# Fitting a nanobody to a helical face of VicR

A surface that mixes charged and nonpolar side chains poses a double problem: a binder must cover the hydrocarbon while leaving each charge access to water or a polar partner. This site on VicR, a response regulator of the OmpR family, was such a surface, with glutamates, a lysine and an arginine lying beside leucines and threonines on two helices and nearby loops. All structures and binding outcomes described here were predicted by computation, and none came from an experiment.

Target sequence: MRPLILIVDDEEDTRDVLMQIVEKEGYDSSCAHNGTAALKELEEARKHPDLILLDIMMPGVTAKEVVELISTTERYSKIKIIYVSAVNVPEAEEKELLKQKQVVGLIPKPFDLRELVKAIKKAIG

Starting nanobody: QVQLQESGGGLVQAGGSLRLSCAASGSIYNWLTMTWYRQAPGKQREWVATMFQSGSTVYASSVEGRFTLSRDNAKNTVYLQMNSLKPEDTAVYYCNLQGRRREYWGQGTQVTVSS

The two are predicted to dock like this:
């Protein structure tokens, strides 16, 4: 079936734009407005996403906590993650986030559409 | 080696409350989450609630507002306060500890909610 992309971002306009882009490219999508909602979606959905587009800057359950849980949980082992970040993420934090095995990219905001689509297709075809 | 022991289950009338405990023993030095699941007869195991080591909590839609996670770090124990219990909450409740490399399960505690 069509790959499913979970979009996690606290900004509604960003979620809307990303959803339109991925659906135009032939993917299904779902959204979560923060890390808490993302984990609830992962635990309650019958189908896991193939890819998560994950905002680094979220209150509550952090992007780091989401990624650590995903990377250590066997039932999530096939999920891939691309971070979506503002330009000013501290370098030490960015380096640590990129060490996780299932993290396959980082896309800065504002988006370069070609780079975003290229990264998505490289991650999940 | 980590061992998990659930306790606090039992029989309660609808509308009542129970508090479940999940106590971890052994060497725990880098756990990520402690999670409650439940399984009713003939059904698949259902996620109930998760606590991160940071203290952040997430609840299933079916229990949000009625169940509350808390912990006692000195006792290495996570609690599930279950209020306004319904017959559909009847299940064996299991606790799970997700470590960096390993996952641990308790043996479960029965909760029965009579109408």
């Amino acid at each position: 079936m069509r790959p499913l992309i979970l979009i996690v971002d606290d900004e509604e306009d960003t979620r809307d734009v990303l959803m339109q882009i991925v659906e135009k490219e032939g993917y299904d999508s779902s959204c979560a407005h923060n890390g808490t909602a993302a984990l609830k979606e992962l635990e309650e959905a019958r189908k896991h996403p193939d890819l998560i587009l994950l905002d680094i800057m979220m209150p509550g359950v952090t992007a780091k906590e989401v990624v650590e849980l995903i990377s250590t949980t066997e039932r999530y082992s096939k999920i891939k993650i691309i971070y979506v970040s503002a330009v000013n993420v501290p370098e030490a934090e960015e380096k640590e986030l990129l060490k996780q095995k299932q993290v396959v990219g980082l896309i800065p905001k504002p988006f370069d559409l070609r780079e975003l689509v290229k990264a998505i297709k490289k991650a999940i075809g | 080696q980590v061992q998990l022991q659930e306790s606090g289950g039992g029989l309660v009338q609808a509308g009542g409350s129970l508090r479940l405990s999940c106590a971890a023993s052994g060497s725990i030095y880098n756990w990520l989450t402690m999670t409650w699941y439940r399984q009713a007869p003939g059904k698949q195991r259902e996620w109930v609630a998760t606590m991160f080591q940071s203290g952040s909590t997430v609840y299933a839609s079916s229990v949000e507002g009625r169940f509350t996670l808390s912990r006692d770090n000195a006792k290495n124990t996570v609690y599930l306060q279950m209020n306004s219990l319904k017959p559909e909450d009847t299940a064996v409740y299991y606790c799970n500890l997700q470590g960096r490399r390993r996952e641990y399960w308790g043996q479960g505690t029965q909760v029965t909610v009579s109408s």

Residues are numbered sequentially along each chain, without an antibody numbering scheme. Each design was made from the parent sequence, meaning the best one found up to that point.

## CDR1, CDR2 and the helical face

F52Y+Y59K gave a much poorer predicted binder than the starting sequence. In CDR2, Phe52 had rested against the target's Leu39, Val61, Glu65 and Leu69, while Tyr59 only grazed target Lys40. After the changes, the nanobody could not be placed reliably. A hydroxyl may have been costly in that largely nonpolar patch, although Lys59 could also have been responsible.

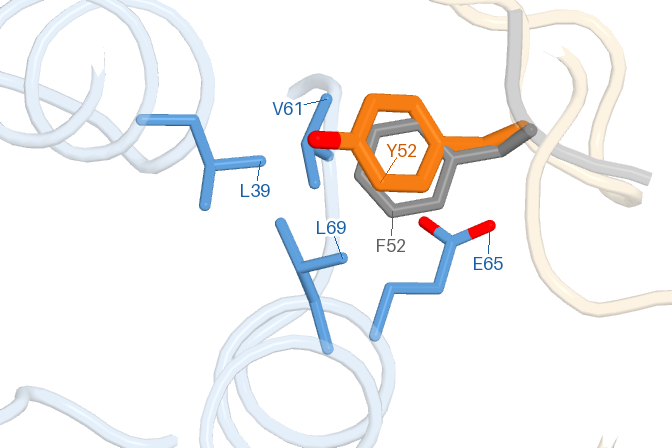
F52Y beside target Leu39, Val61, Glu65 and Leu69, with the old side chain in gray, the new one in orange and target residues in blue. Throughout, dashed lines are the polar contacts of just the one model drawn; some don't hold up in repeat predictions, and the text doesn't count them.

L32R+S54K was also a far poorer predicted binder. Leu32 in CDR1 had lain against target Glu68 and Thr72, and Ser54 in CDR2 had hydrogen-bonded to target Glu65. Positive charges near glutamates look complementary, but they also need room and suitable geometry, and no dependable binding arrangement emerged.

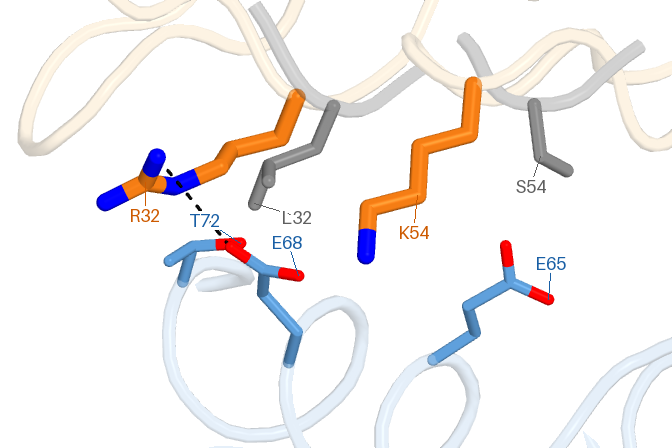
L32R+S54K with target Glu65, Glu68 and Thr72.

With L32R+S56T, the nanobody was again a much poorer predicted binder, and its position was uncertain. Binder Ser56 had only skimmed target Gly60, Val61 and Glu65. Suspicion fell on Arg32, shared with the previous design, though it was never tested alone.

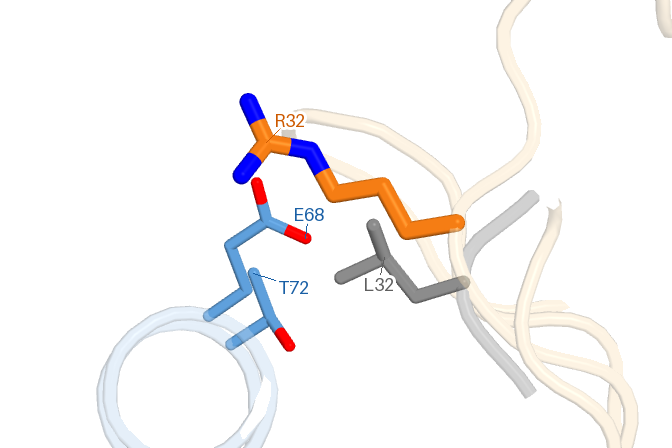
L32R beside target Glu68 and Thr72.

## CDR3 and the end of the target helix

T33A+Q98K produced a better predicted binder and became the parent sequence. Binder position 33 stayed in faint contact with target Leu69. In CDR3, Gln98 had hydrogen-bonded to the backbone of target Thr72, whereas Lys98 leaned on Thr73. Binder Glu103 also gained a hydrogen bond to the backbone of target Glu74, despite the proximity of their negative charges. These shifts suggested a better-seated CDR3, without showing which change mattered.

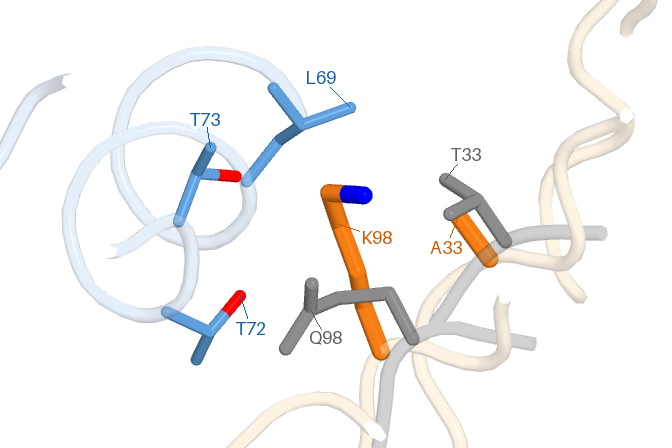
T33A+Q98K with target Leu69, Thr72 and Thr73.

Adding G99I+R101G made a better predicted binder again, and both changes were kept. Within CDR3, a marginal contact with target Thr72 passed from position 99 to position 101, while binder Leu32 stopped packing against that threonine. The contacts did not explain the gain; moving a glycine may have altered the shapes available to the loop.

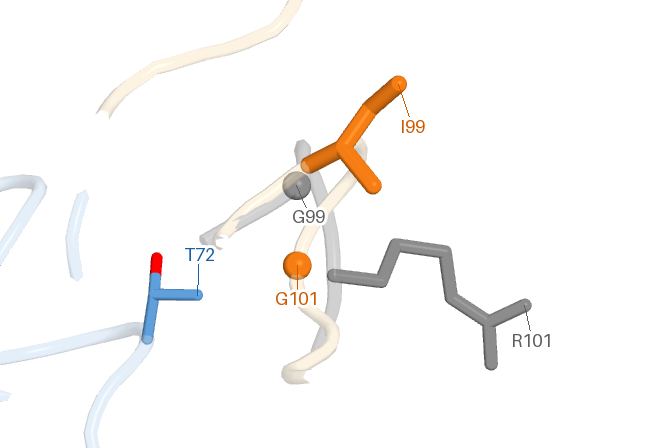
G99I+R101G near target Thr72.

## The rim around target Val61 and Glu68

S56I+R102Q left predicted binding about the same, so the parent sequence stayed. Binder Ile56 settled against target Gly60 and Val61, but the hydrogen bond from binder Ser54 to target Glu65 disappeared. Framework Tyr37 gained one to target Glu43, and binder position 102 still only brushed Thr72. The gains and the loss may have cancelled.

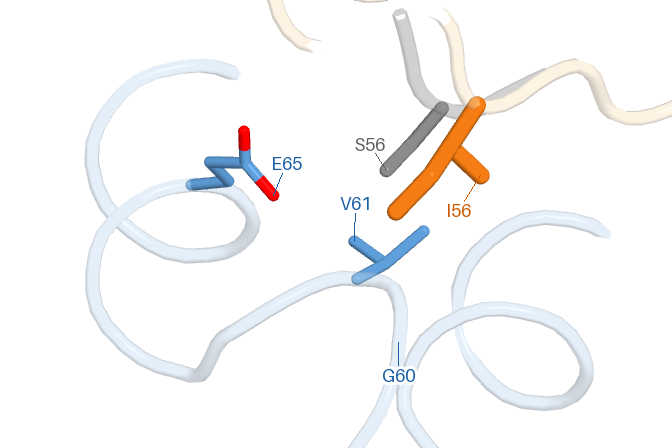
S56I beside target Gly60, Val61 and Glu65.

L32V+Q53N yielded a better predicted binder and was carried forward. Binder Leu32 had by then lain against target Glu68 and Leu69, and the shorter valine kept only Glu68. Position 53 in CDR2 made no lasting contact before or after, while binder Glu103 gained packing against target Thr73. The smaller side chains perhaps let the loops settle differently.

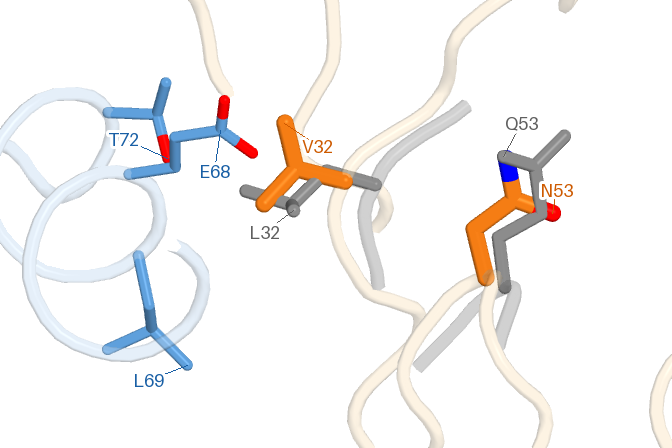
L32V+Q53N with target Glu68, Leu69 and Thr72.

## Polar contacts of CDR2 and CDR3

K98L+G101L was a much poorer predicted binder. In the parent sequence, Lys98 stretched across target Leu69, Thr72 and Thr73. Leucine no longer reached Thr73, and binder Glu103 lost its hold on both Thr73 and the Glu74 backbone. Leu101, like glycine, scarcely met the target. A shorter, branched side chain at 98 or a stiffer loop at 101 could have loosened this edge.

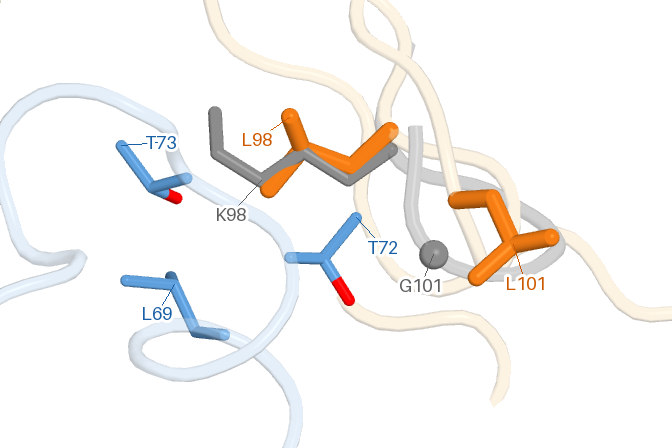
K98L+G101L with target Leu69, Thr72 and Thr73.

The CDR2 pair T50V+S54H likewise made a far poorer predicted binder. Thr50 had packed against target Leu39, but valine, similar in shape and lacking the hydroxyl, merely grazed Leu69. His54 retained the hydrogen bond to target Glu65, so lost packing or the bulk of the imidazole ring was a likelier cause.

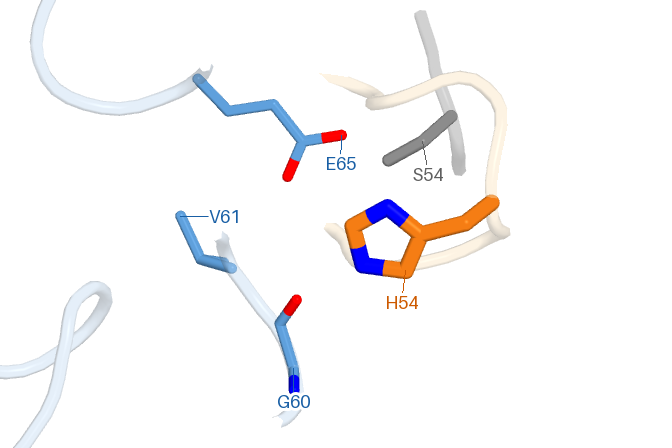
S54H beside target Gly60, Val61 and Glu65.

K98R+G101I resulted in a poorer predicted binder. Arg98 preserved lysine's packing and added a salt bridge to target Glu43 and a hydrogen bond to Thr73, while binder Tyr37 also bonded to Glu43. However, the arginine approached the like charge of target Arg75, and Ile101 gained no contact over glycine. Repulsion or lost loop flexibility may have outweighed the new bonds.

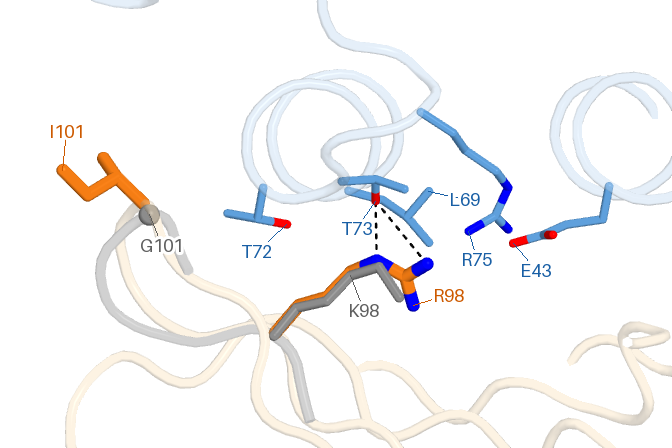
K98R+G101I with target Glu43, Leu69, Thr72, Thr73 and Arg75.

## The CDR loops around target Leu69

V32R+G101M also gave a poorer predicted binder. Arg32 lay against target Glu68 as valine had, without forming a salt bridge. Met101 lightly touched target Ser71 and Thr72, and binder Glu103 lost its packing on Thr73. The longer side chains apparently earned little in return for the space they needed.

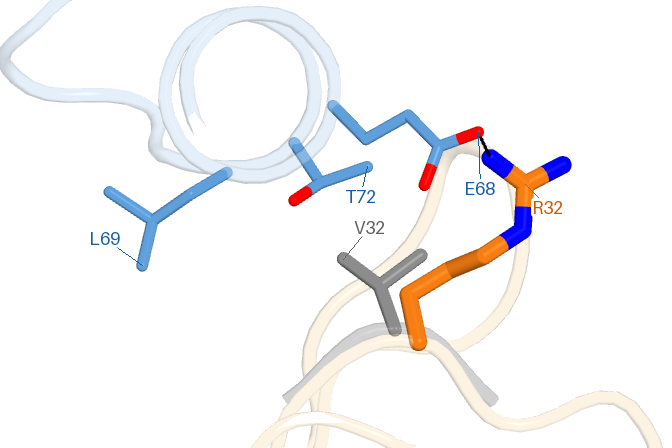
V32R beside target Glu68, Leu69 and Thr72.

With F52I+E103K, the design became a much poorer predicted binder. Ile52 held on to target Leu39 and Glu65 but gave up Val61 and Leu69, and binder Thr50 came away from Leu39. Lys103 lost glutamate's contacts with target Thr73 and Glu74, even though its charge nominally suited the latter. A new hydrogen bond from binder Ser61 to target Lys40 evidently did not compensate.

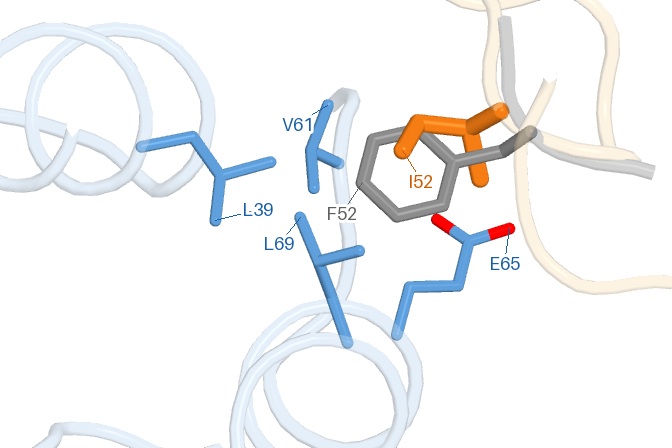
F52I among target Leu39, Val61, Glu65 and Leu69.

S56T+K98H was a poorer predicted binder than the parent sequence. Thr56 made firmer contact with target Val61, and binder Tyr37 bonded to target Glu43. His98 still packed against target Leu69 and Thr73 but met Thr72 through a hydrogen bond. These contacts offered no clear explanation, although histidine lacks lysine's reach and dependable positive charge.

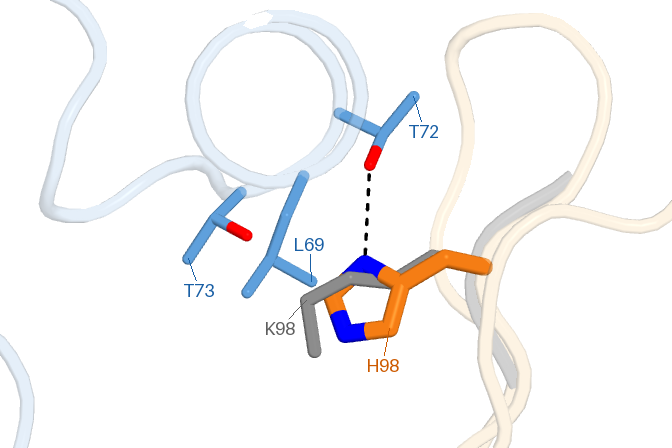
K98H with target Leu69, Thr72 and Thr73.

## Between target Glu43 and Glu65

S56N+K98R was neither a better nor a poorer predicted binder, and was not kept. Asn56 packed against target Val61 and hydrogen-bonded to Glu65 and the Gly60 backbone. Arg98 again paired with target Glu43 while sitting near Arg75. In the framework, Tyr37 engaged target Glu43 and Trp47 reached Leu39, but Ser61 lost a hydrogen bond to target Glu44. New polar contacts replace bonds to water, which may explain the lack of net gain.

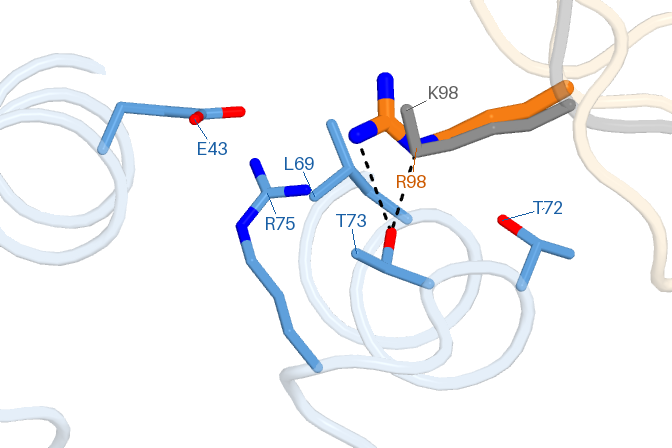
K98R with target Glu43, Leu69, Thr72, Thr73 and Arg75.

F52L+K98R gave a comparable predicted binder, leaving the parent sequence in place. Leu52 retained target Leu39, Val61 and Glu65 but lost Leu69, which binder Val32 now contacted, and binder Thr50 lost Leu39. Binder Arg98 and Tyr37 again bonded to target Glu43. Leucine kept the Val61 contact that isoleucine had lost, which may have helped, although Arg98 could have masked a cost.

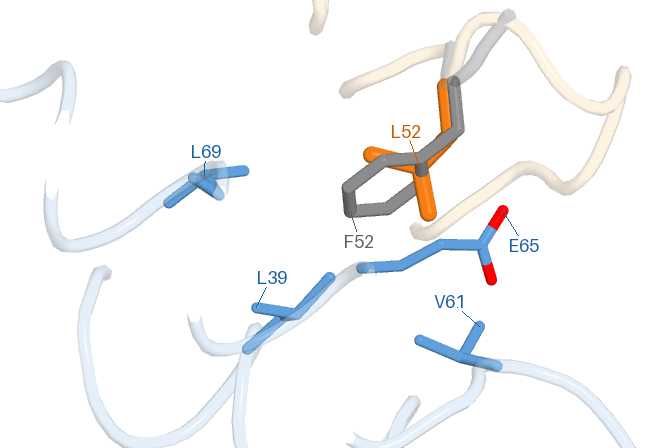
F52L among target Leu39, Val61, Glu65 and Leu69.

S54T+G101F made a poorer predicted binder. Thr54 preserved serine's hydrogen bond to target Glu65, and Phe101 only skimmed target Ser71 and Thr72, so no lost contact accounted for the result. Every design that replaced Gly101 had fared worse, hinting at a backbone role for glycine, but each had carried a second change.

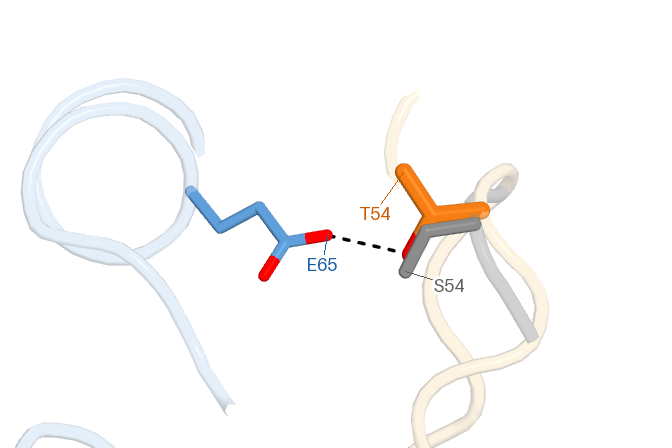
S54T beside target Glu65.

## The whole interface

The best design combined T33A+Q98K, G99I+R101G and L32V+Q53N. It was a far better predicted binder than the starting nanobody, and its interface was modelled with confidence.

Final sequence: QVQLQESGGGLVQAGGSLRLSCAASGSIYNWVAMTWYRQAPGKQREWVATMFNSGSTVYASSVEGRFTLSRDNAKNTVYLQMNSLKPEDTAVYYCNLKIRGREYWGQGTQVTVSS

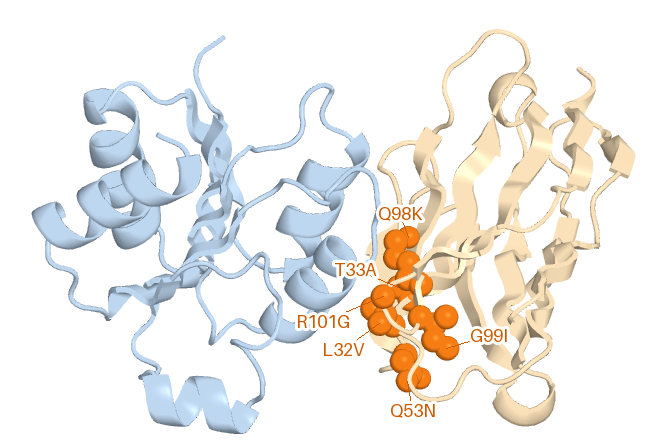
The final complex, with the target in pale blue, the binder in pale orange and side chains that differ from the start as orange spheres.

The predictions favored a nonpolar side chain at binder position 52 over target Leu39, Val61 and Leu69: phenylalanine, with leucine tolerated alongside Arg98. Nearby, binder Thr50 and Val58 covered Leu39, a small Ser54 offered its hydroxyl to target Glu65, and a compact Val32 met Glu68. In CDR3, they favored a long Lys98 across target Leu69, Thr72 and Thr73, glycine at 101, and Glu103 against the target's Glu74 backbone.

The framework, which was never varied, supplied the remaining contacts. Its aromatic Trp47 covered target Lys40, Glu43 and Glu44, its Tyr37 and Ser61 hydrogen-bonded to target Arg75 and Glu44 respectively, and its Glu64 formed a salt bridge with target Lys40.

The predictions disfavored designs with arginine at 32, valine at 50, tyrosine or isoleucine at 52, larger residues at 54 or 101, leucine or histidine at 98, or lysine at 103. Because changes came in pairs, each of these cautions remained an inference. Overall, predicted binding favored keeping the nonpolar patch covered and the surrounding side chains compact over simply adding charges or hydrogen bonds.